# Reading a minibinder's interface with a peroxiredoxin

A tyrosine on a helix, close to a loop cysteine, marks this site on the peroxiredoxin from Mucilaginibacter conchicola. Facing it is a 66-residue minibinder with two helices. All structures and binding effects here come from computation, not measurement.

Target: MHNLNIINQIAESPVTNLELLCSGSAELRGEKEWRIRSTSGSPLFFVSDNFLEADVANPLQLIAAAWSASFISAVQIYCDYYRIGLPTPAAADAEIDLIMHYTGLRMAARLNVILQGISFEEANALVISAQHTCAYSKMLQKNIDVDINVVI

Starting binder: DPPLRLQLLVDVRPVFSIFFEGFEKLLRKIPRRGMSDEERKKEIEELKKLFEAMQKSMEEIIEELE

Backbone model:
Amino acid sequence: MHNLNIINQIAESPVTNLELLCSGSAELRGEKEWRIRSTSGSPLFFVSDNFLEADVANPLQLIAAAWSASFISAVQIYCDYYRIGLPTPAAADAEIDLIMHYTGLRMAARLNVILQGISFEEANALVISAQHTCAYSKMLQKNIDVDINVVI
Amino acid sequence: DPPLRLQLLVDVRPVFSIFFEGFEKLLRKIPRRGMSDEERKKEIEELKKLFEAMQKSMEEIIEELE
């Protein structure tokens, strides 16, 4: 969660035709801990087994958290099914952005799936399989621009 | 692979309910950015349609899985 301040990223970007209005991101690590941030000034909340406190959150944060959790669950199931051992627990970083463009509002989603210690071919197969069965991925891909990346 | 699909269904209804409620608060906070009242209404309505389409898509996906 360190330097994922989307507002600062936009302020430093060379691109001048886009303005980030709101962003929700989530980082899932193998300890079932999510760090959820908002760039809109909404309260920060923590979504995990030990939910600490919540006000109404930025909806993009909630979808990002749900997407990353659902996707990693799918990856784990396919690891078991294909008997692929992960030396490092799978992790995912999800971000969903509401962007003001001069042609109108748009939404975009990015997911980085972190799968260290296996071949790129194995990791890609896992991600493709998970992408086709994860309900959140299917829902997002029908409606907005989605970019899913494998990070080895 | 229906058992895998059923296992991959996290119960999304509570999350999506909170999502929809938060969306209405987000709509009220969208900056004008020099838009006319009419342009702003149009953009908010299109975003509302997008969230409704997302909800419909998720419901259809859940119904496809037992």
């Amino acid at each position: 969660m360190h330097n994922l301040n989307i507002i600062n990223q936009i302020a430093e970007s060379p691109v001048t035709n886009l303005e980030l209005l709101c962003s929700g991101s989530a980082e899932l690590r193998g300890e079932k801990e999510w760090r959820i941030r908002s760039t809109s000034g909404s309260p920060l909340f923590f979504v995990s087994d030990n939910f600490l406190e919540a006000d109404v959150a930025n909806p993009l944060q909630l979808i990002a958290a749900a997407w990353s959790a659902s996707f990693i669950s799918a990856v784990q199931i396919y690891c078991d099914y294909y008997r692929i051992g992960l030396p490092t627990p799978a992790a995912a970083d999800a971000e969903i952005d509401l962007i003001m463009h001069y042609t109108g509002l748009r939404m975009a989603a990015r997911l980085n799936v972190i799968l260290q210690g296996i071949s790129f071919e194995e990791a890609n197969a896992l991600v493709i399989s998970a992408q086709h069965t994860c309900a959140y991925s299917k829902m997002l891909q029908k409606n907005i621009d989605v970019d899913i990346n494998v990070v080895i | 692979d229906p058992p895998l699909r059923l296992q991959l269904l996290v119960d999304v209804r509570p999350v999506f309910s909170i999502f929809f409620e938060g969306f209405e608060k987000l709509l009220r906070k969208i900056p004008r950015r020099g838009m006319s009242d009419e342009e702003r209404k149009k953009e908010i309505e299109e975003l509302k349609k997008l969230f409704e389409a997302m909800q419909k898509s998720m419901e259809e996906i859940i119904e496809e899985l037992e």

Each candidate carries substitutions in the binder and is compared with the template, the leading design at that point.

## Candidate 1

Q: How do proline 14 to lysine and valine 15 to glycine affect the predicted favourability of binding?

A: It goes down. In the first helix, Val15 grazes target Leu62, Ala66 and Tyr136, whereas Gly15 reaches only Leu62, and the binder shifts. Position 14 makes no lasting contact either way. Glycine may cost both surface coverage and helix stability.

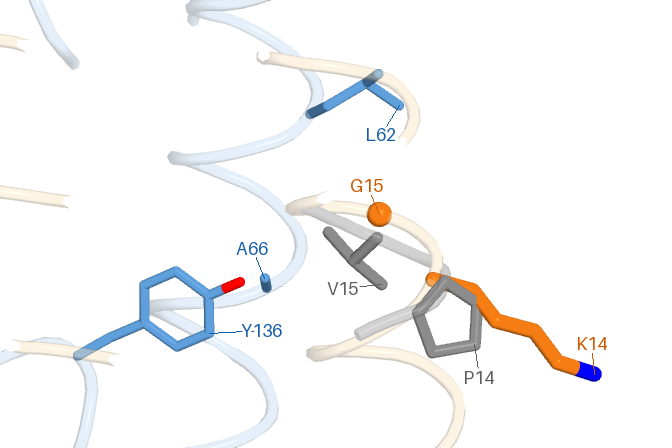
Valine 15 to glycine and proline 14 to lysine (old side chains gray, new orange), with target Leu62, Ala66 and Tyr136 in blue. Dashes in these pictures mark polar contacts in a single prediction; the description keeps to bonds found in a majority of the models.

## Candidate 2

Q: What word describes the predicted effect of leucine 4 to glutamate, lysine 25 to glycine and leucine 50 to glutamine?

A: Decline. No reliable placement emerges. In the template, Leu4 rests on target Ile77, Leu50 meets target Met107, Asn143 and Ile144, and Lys25 has no stable partner. Polar replacements plausibly suit these greasy patches poorly.

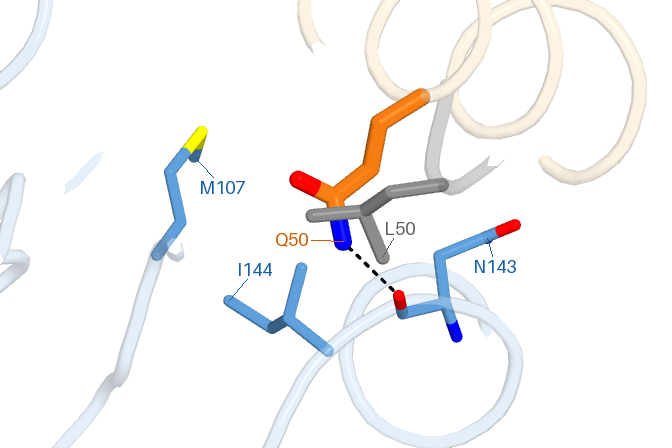
Leucine 50 to glutamine, with target Met107, Asn143 and Ile144.

## Candidate 3

Q: Are leucine 8 to histidine, proline 14 to lysine and arginine 28 to aspartate beneficial together?

A: Yes, binding is predicted to improve, and this becomes the template. Loop residue 8 trades packing against target Ala74, Ile77 and Thr133 for light contact with Ser70, Ser73 and Ile77. Lys14 brushes target Leu52, position 28 stays unengaged, and Val15 settles against target Tyr136. These contacts do not clearly explain the gain, but Lys14's presence here makes Gly15 the likelier liability in candidate 1.

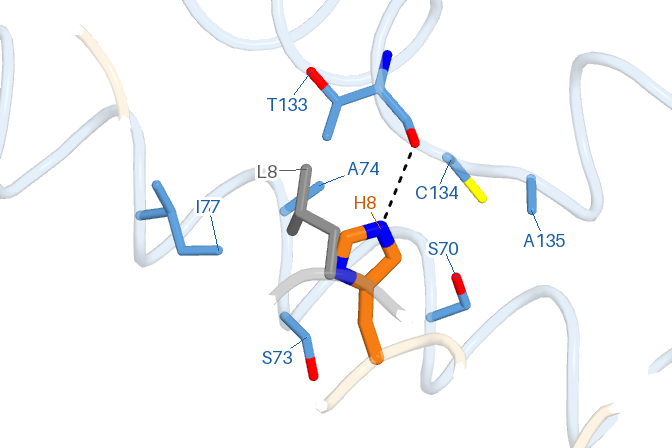
Leucine 8 to histidine, with target residues including Ser70, Ser73 and Ile77.

## Candidate 4

Q: Do aspartate 1 to glutamate, glutamine 7 to lysine and leucine 9 to phenylalanine make a better binder?

A: Yes, by prediction, and all three carry forward. Phe9 extends leucine's contact with target Ala135 to Ser70 and Cys134. Glu1 gains a backbone hydrogen bond to target Tyr81, while position 7 remains free. Pro2 now meets target Ile77, Leu4 meets target Tyr78, and His8 forms a backbone hydrogen bond to target Ser73. The larger ring may help seat the whole opening loop, though its contribution is not isolated.

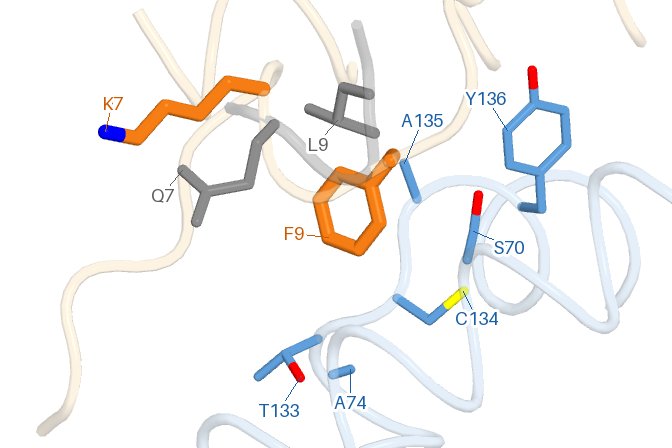
Leucine 9 to phenylalanine and glutamine 7 to lysine, with target residues including Ser70, Cys134 and Ala135.

## Candidate 5

Q: Do leucine 4 to methionine, lysine 14 to phenylalanine and arginine 33 to histidine improve or worsen binding?

A: They worsen predicted binding greatly. Leu4 spans target Ala74, Ile77, Tyr78 and Thr133, but Met4 keeps only Thr133. Phe14 gives up target Leu52 and merely skims Phe51. His33 hydrogen-bonds to target Glu19 without arginine's salt bridge. Branched leucine may fit its patch better than flexible methionine.

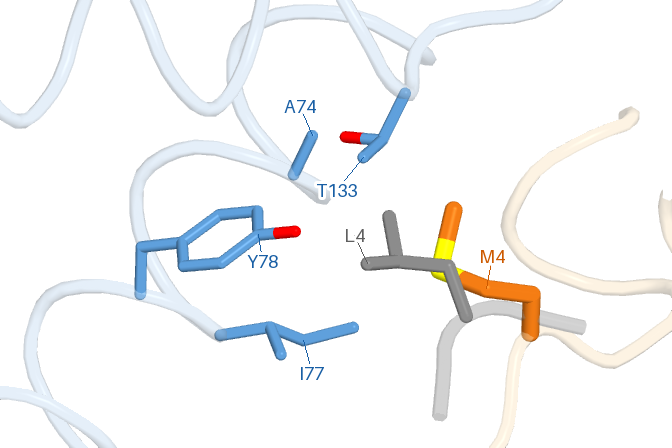
Leucine 4 to methionine, with target Ala74, Ile77, Tyr78 and Thr133.

## Candidate 6

Q: How does predicted binding respond to lysine 14 to arginine, leucine 50 to valine and isoleucine 61 to arginine?

A: It falls sharply. Arg14 preserves contact with target Leu52, but shorter Val50 retains only target Asn143. In the second helix, Ile61 lies against target Ala135, Lys138 and Met139; Arg61 instead puts positive charge near Lys138, probably causing repulsion.

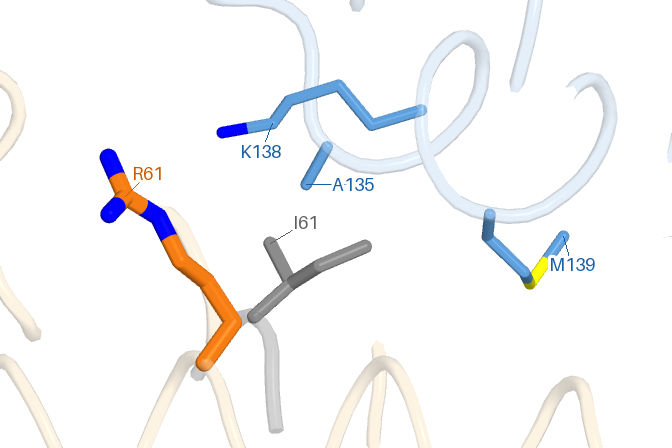
Isoleucine 61 to arginine, with target Ala135, Lys138 and Met139.

## Candidate 7

Q: What word sums up phenylalanine 19 to leucine, lysine 25 to methionine and isoleucine 30 to methionine?

A: Decline, predicted to be steep. In the template, Phe19 covers target Pro59, Lys25 pairs with target Asp55, and Ile30 touches target Leu98. The candidate cannot be positioned with confidence, so the cause remains open.

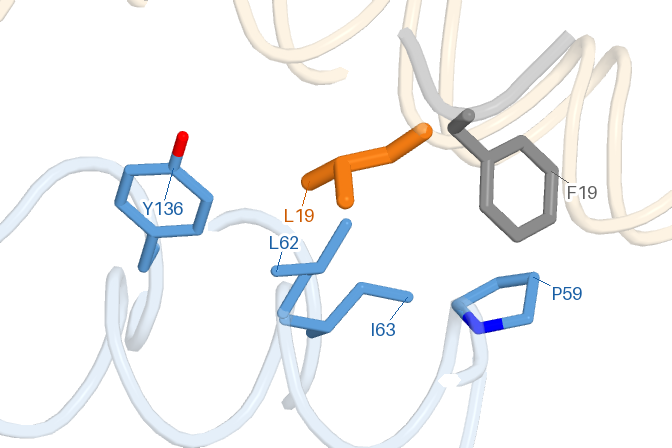
Phenylalanine 19 to leucine, with target Pro59, Leu62, Ile63 and Tyr136.

## Candidate 8

Q: Can glutamate 43 to leucine and phenylalanine 51 to leucine be regarded as beneficial?

A: No, they are predicted to be highly detrimental, leaving no trustworthy binding arrangement. Glu43 hydrogen-bonds to the backbone of target Leu105, which a leucine side chain cannot do. The binder's Phe51 leans on target Met107, and leucine offers less surface. Either loss could matter.

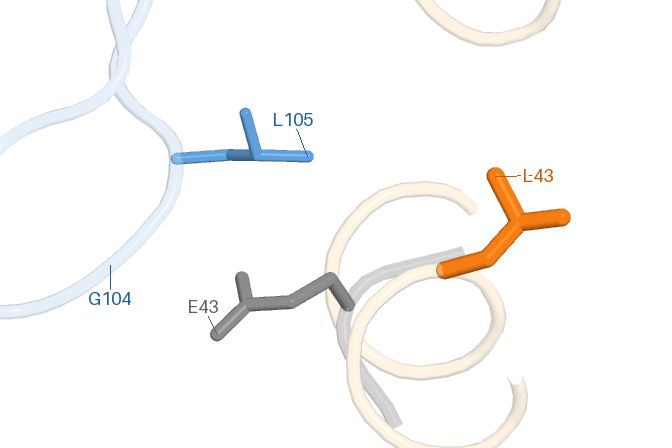
Glutamate 43 to leucine, overlaid on the template's pose, with target Gly104 and Leu105.

## Candidate 9

Q: Is the binder better with phenylalanine 9 to tryptophan, phenylalanine 19 to asparagine and glutamate 60 to tryptophan?

A: No, it is predicted to be far worse, and its placement is uncertain. Tryptophan may crowd Phe9's spot by target Ser70, Cys134 and Ala135. Asn19 removes the ring covering target Pro59, and Trp60 cannot reproduce glutamate's salt bridge to target Lys142.

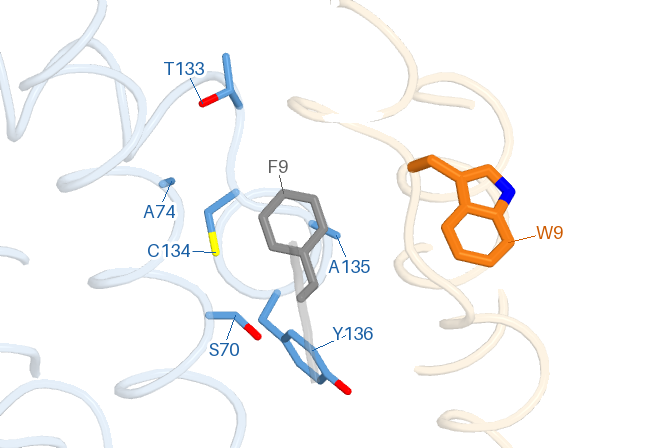
Phenylalanine 9 to tryptophan, overlaid on the template's pose, with target residues including Ser70, Cys134 and Ala135.

## Candidate 10

Q: Do lysine 14 to arginine, isoleucine 30 to valine and glutamate 43 to leucine help or harm binding?

A: They harm it badly in the prediction, which finds no dependable pose. The original side chains contact target Leu52, Leu98 and Leu105, respectively. Leu43 also appears in candidate 8, strengthening the suspicion that glutamate's hydrogen bond matters, without proving it.

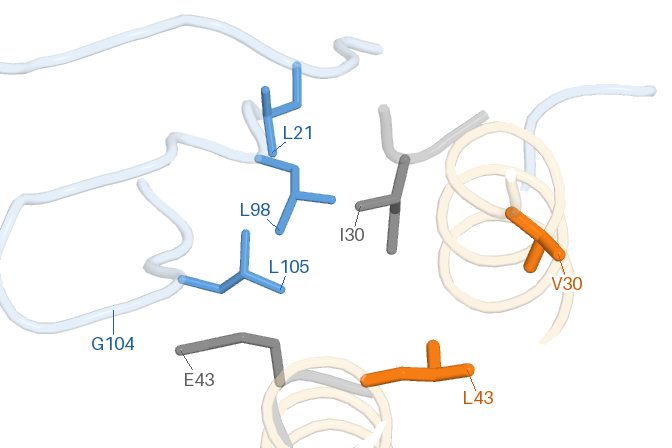
Glutamate 43 to leucine and isoleucine 30 to valine, overlaid on the template's pose, with target Leu21, Leu98, Gly104 and Leu105.

## Candidate 11

Q: How is binding affected by glutamate 1 to methionine, proline 2 to methionine and proline 31 to glutamate?

A: Its predicted favourability plunges, with no credible placement. In the template, Glu1 bonds to target Tyr81, Pro2 nestles against target Ile77, Tyr78 and Tyr81, and Pro31 meets target Leu21. Removing the prolines may loosen both loops.

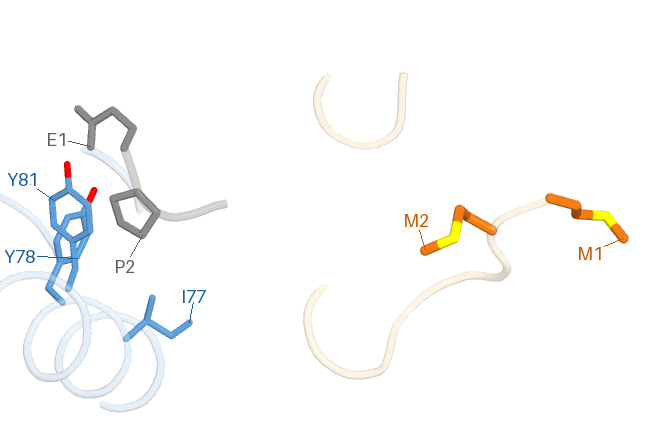
Proline 2 to methionine and glutamate 1 to methionine, overlaid on the template's pose, with target Ile77, Tyr78 and Tyr81.

## Candidate 12

Q: What word captures lysine 14 to isoleucine, leucine 50 to threonine and glutamate 64 to tryptophan?

A: Decline, a large one by prediction. Ile14 loses target Leu52, and Thr50 only grazes target Met107, Asn143 and Ile144. Trp64 replaces a salt bridge to target Lys138 with a glancing touch. Like glutamine and valine, threonine may lack the nonpolar reach that position 50 needs.

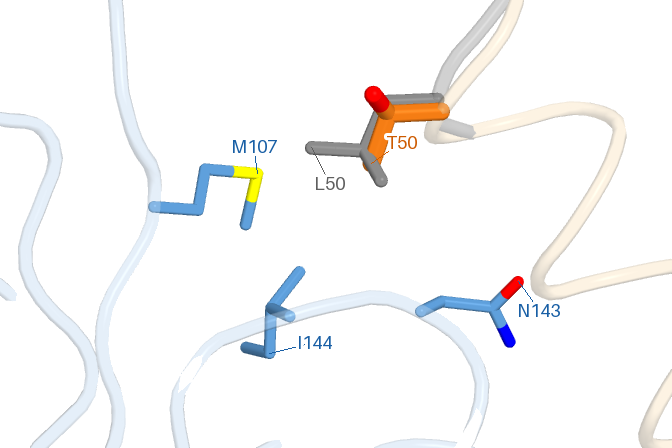
Leucine 50 to threonine, with target Met107, Asn143 and Ile144.

## Candidate 13

Q: Is combining lysine 29 to arginine, arginine 33 to methionine and isoleucine 61 to phenylalanine beneficial?

A: No, predicted binding suffers greatly, and the pose moves. Residue 29 exchanges target Cys22 for a hydrogen bond to the target's Ala57 backbone. Met33 reaches target Leu21 and Met100 but forfeits the Glu19 salt bridge. Phe61 keeps target Lys138 while losing Ala135 and Met139, suggesting that the ring fits poorly.

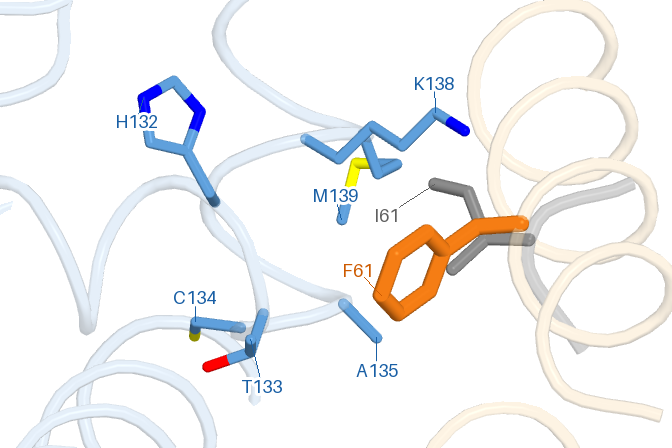
Isoleucine 61 to phenylalanine, with target residues including Ala135, Lys138 and Met139.

## Candidate 14

Q: Do glutamate 1 to methionine, valine 10 to leucine and aspartate 11 to glutamate yield a better binder?

A: No, a much worse one is predicted. Val10, in the opening loop, fits against target Phe51, Leu52 and Ala66 and makes backbone hydrogen bonds to Ser70 and Tyr136. Leu10 holds none of these. Glu11 loses aspartate's faint contacts with target Leu52 and Tyr136, and Met1 loses the bond to target Tyr81. A slightly larger residue 10 may be enough to unseat the loop.

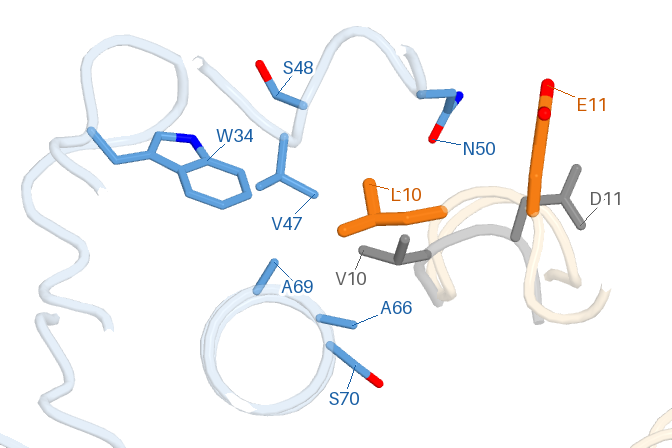
Valine 10 to leucine and aspartate 11 to glutamate, with target residues including Ala66, Ala69 and Ser70.

## Candidate 15

Q: Do lysine 25 to methionine and glutamate 39 to lysine improve or worsen binding?

A: They improve predicted binding, giving a new template. Met25 exchanges the salt bridge with target Asp55 for packing against Asn58 and Pro59, while position 39 stays out of contact. Val10 and Asp11 engage target Tyr136 more closely, and Leu65 reaches target Ala135. Nonpolar coverage may outweigh the lost charge pair, and Met25 alone seems unlikely to explain candidate 7.

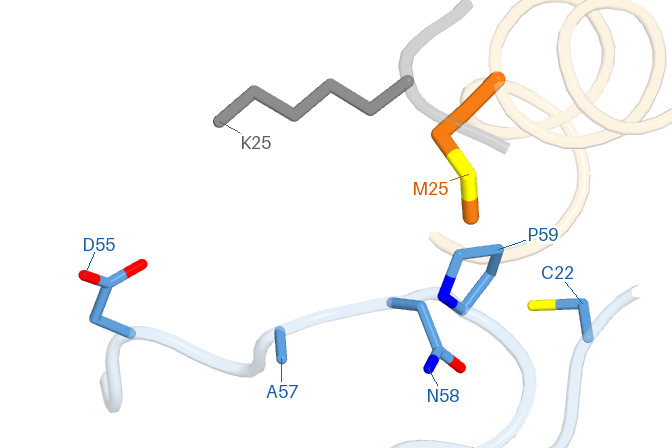
Lysine 25 to methionine, with target residues including Asp55, Asn58 and Pro59.

## Candidate 16

Q: What happens to predicted binding with phenylalanine 19 to leucine, glycine 22 to alanine and lysine 48 to arginine?

A: It drops steeply. Leu19 keeps target Pro59 and Ile63 and adds Leu62, Ala22 presses more firmly on target Pro59, and position 48 remains unengaged. Yet the binder shifts, and its opening loop loses contacts with target Tyr78 and Ser73. Added local contact may come at the expense of the overall fit.

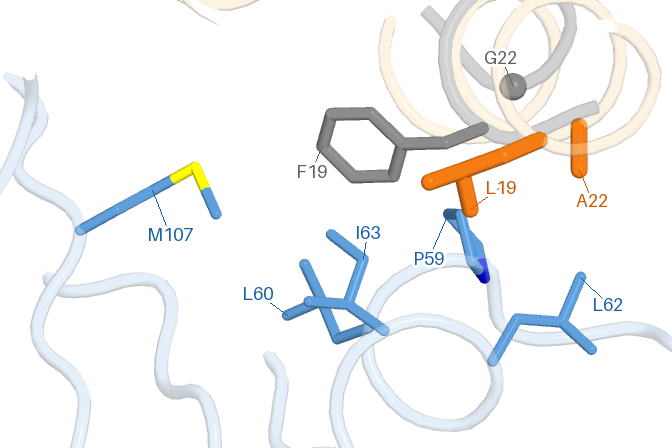
Phenylalanine 19 to leucine and glycine 22 to alanine, with target residues including Pro59, Leu62 and Ile63.

## What this target wants

Candidate 15 is the overall best, combining its substitutions with those of candidates 3 and 4. It has a confidently modelled interface and is predicted to bind far better than the starting design.

Final binder: EPPLRLKHFVDVRKVFSIFFEGFEMLLDKIPRRGMSDEKRKKEIEELKKLFEAMQKSMEEIIEELE

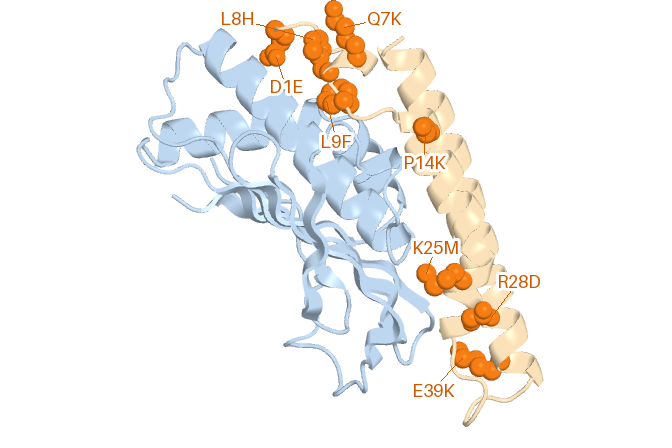
The final complex, with the target pale blue, the binder pale orange and side chains that differ from the start as orange spheres.

The predictions favor a closely fitted opening loop: Pro2 and Leu4 against target Ile77 and Tyr78, Phe9 beside target Cys134, and compact Val10 by target Ser70 and Tyr136. In the first helix, they favor nonpolar Val15 near target Tyr136, with Phe19 and Met25 around target Pro59.

In the second helix, the preference is for aliphatic Leu50 by target Met107 and Ile61 by target Ala135. Glu43 supplies a hydrogen bond to the target's Leu105 backbone, while Glu60 and Glu64 complement target Lys142 and Lys138.

Because substitutions come in groups, these individual preferences remain inferences. The predictions argue against removing loop prolines, enlarging residue 10, shrinking residue 19, making residue 50 shorter or polar, replacing those glutamates with hydrophobic residues, or placing positive charge beside target Lys138.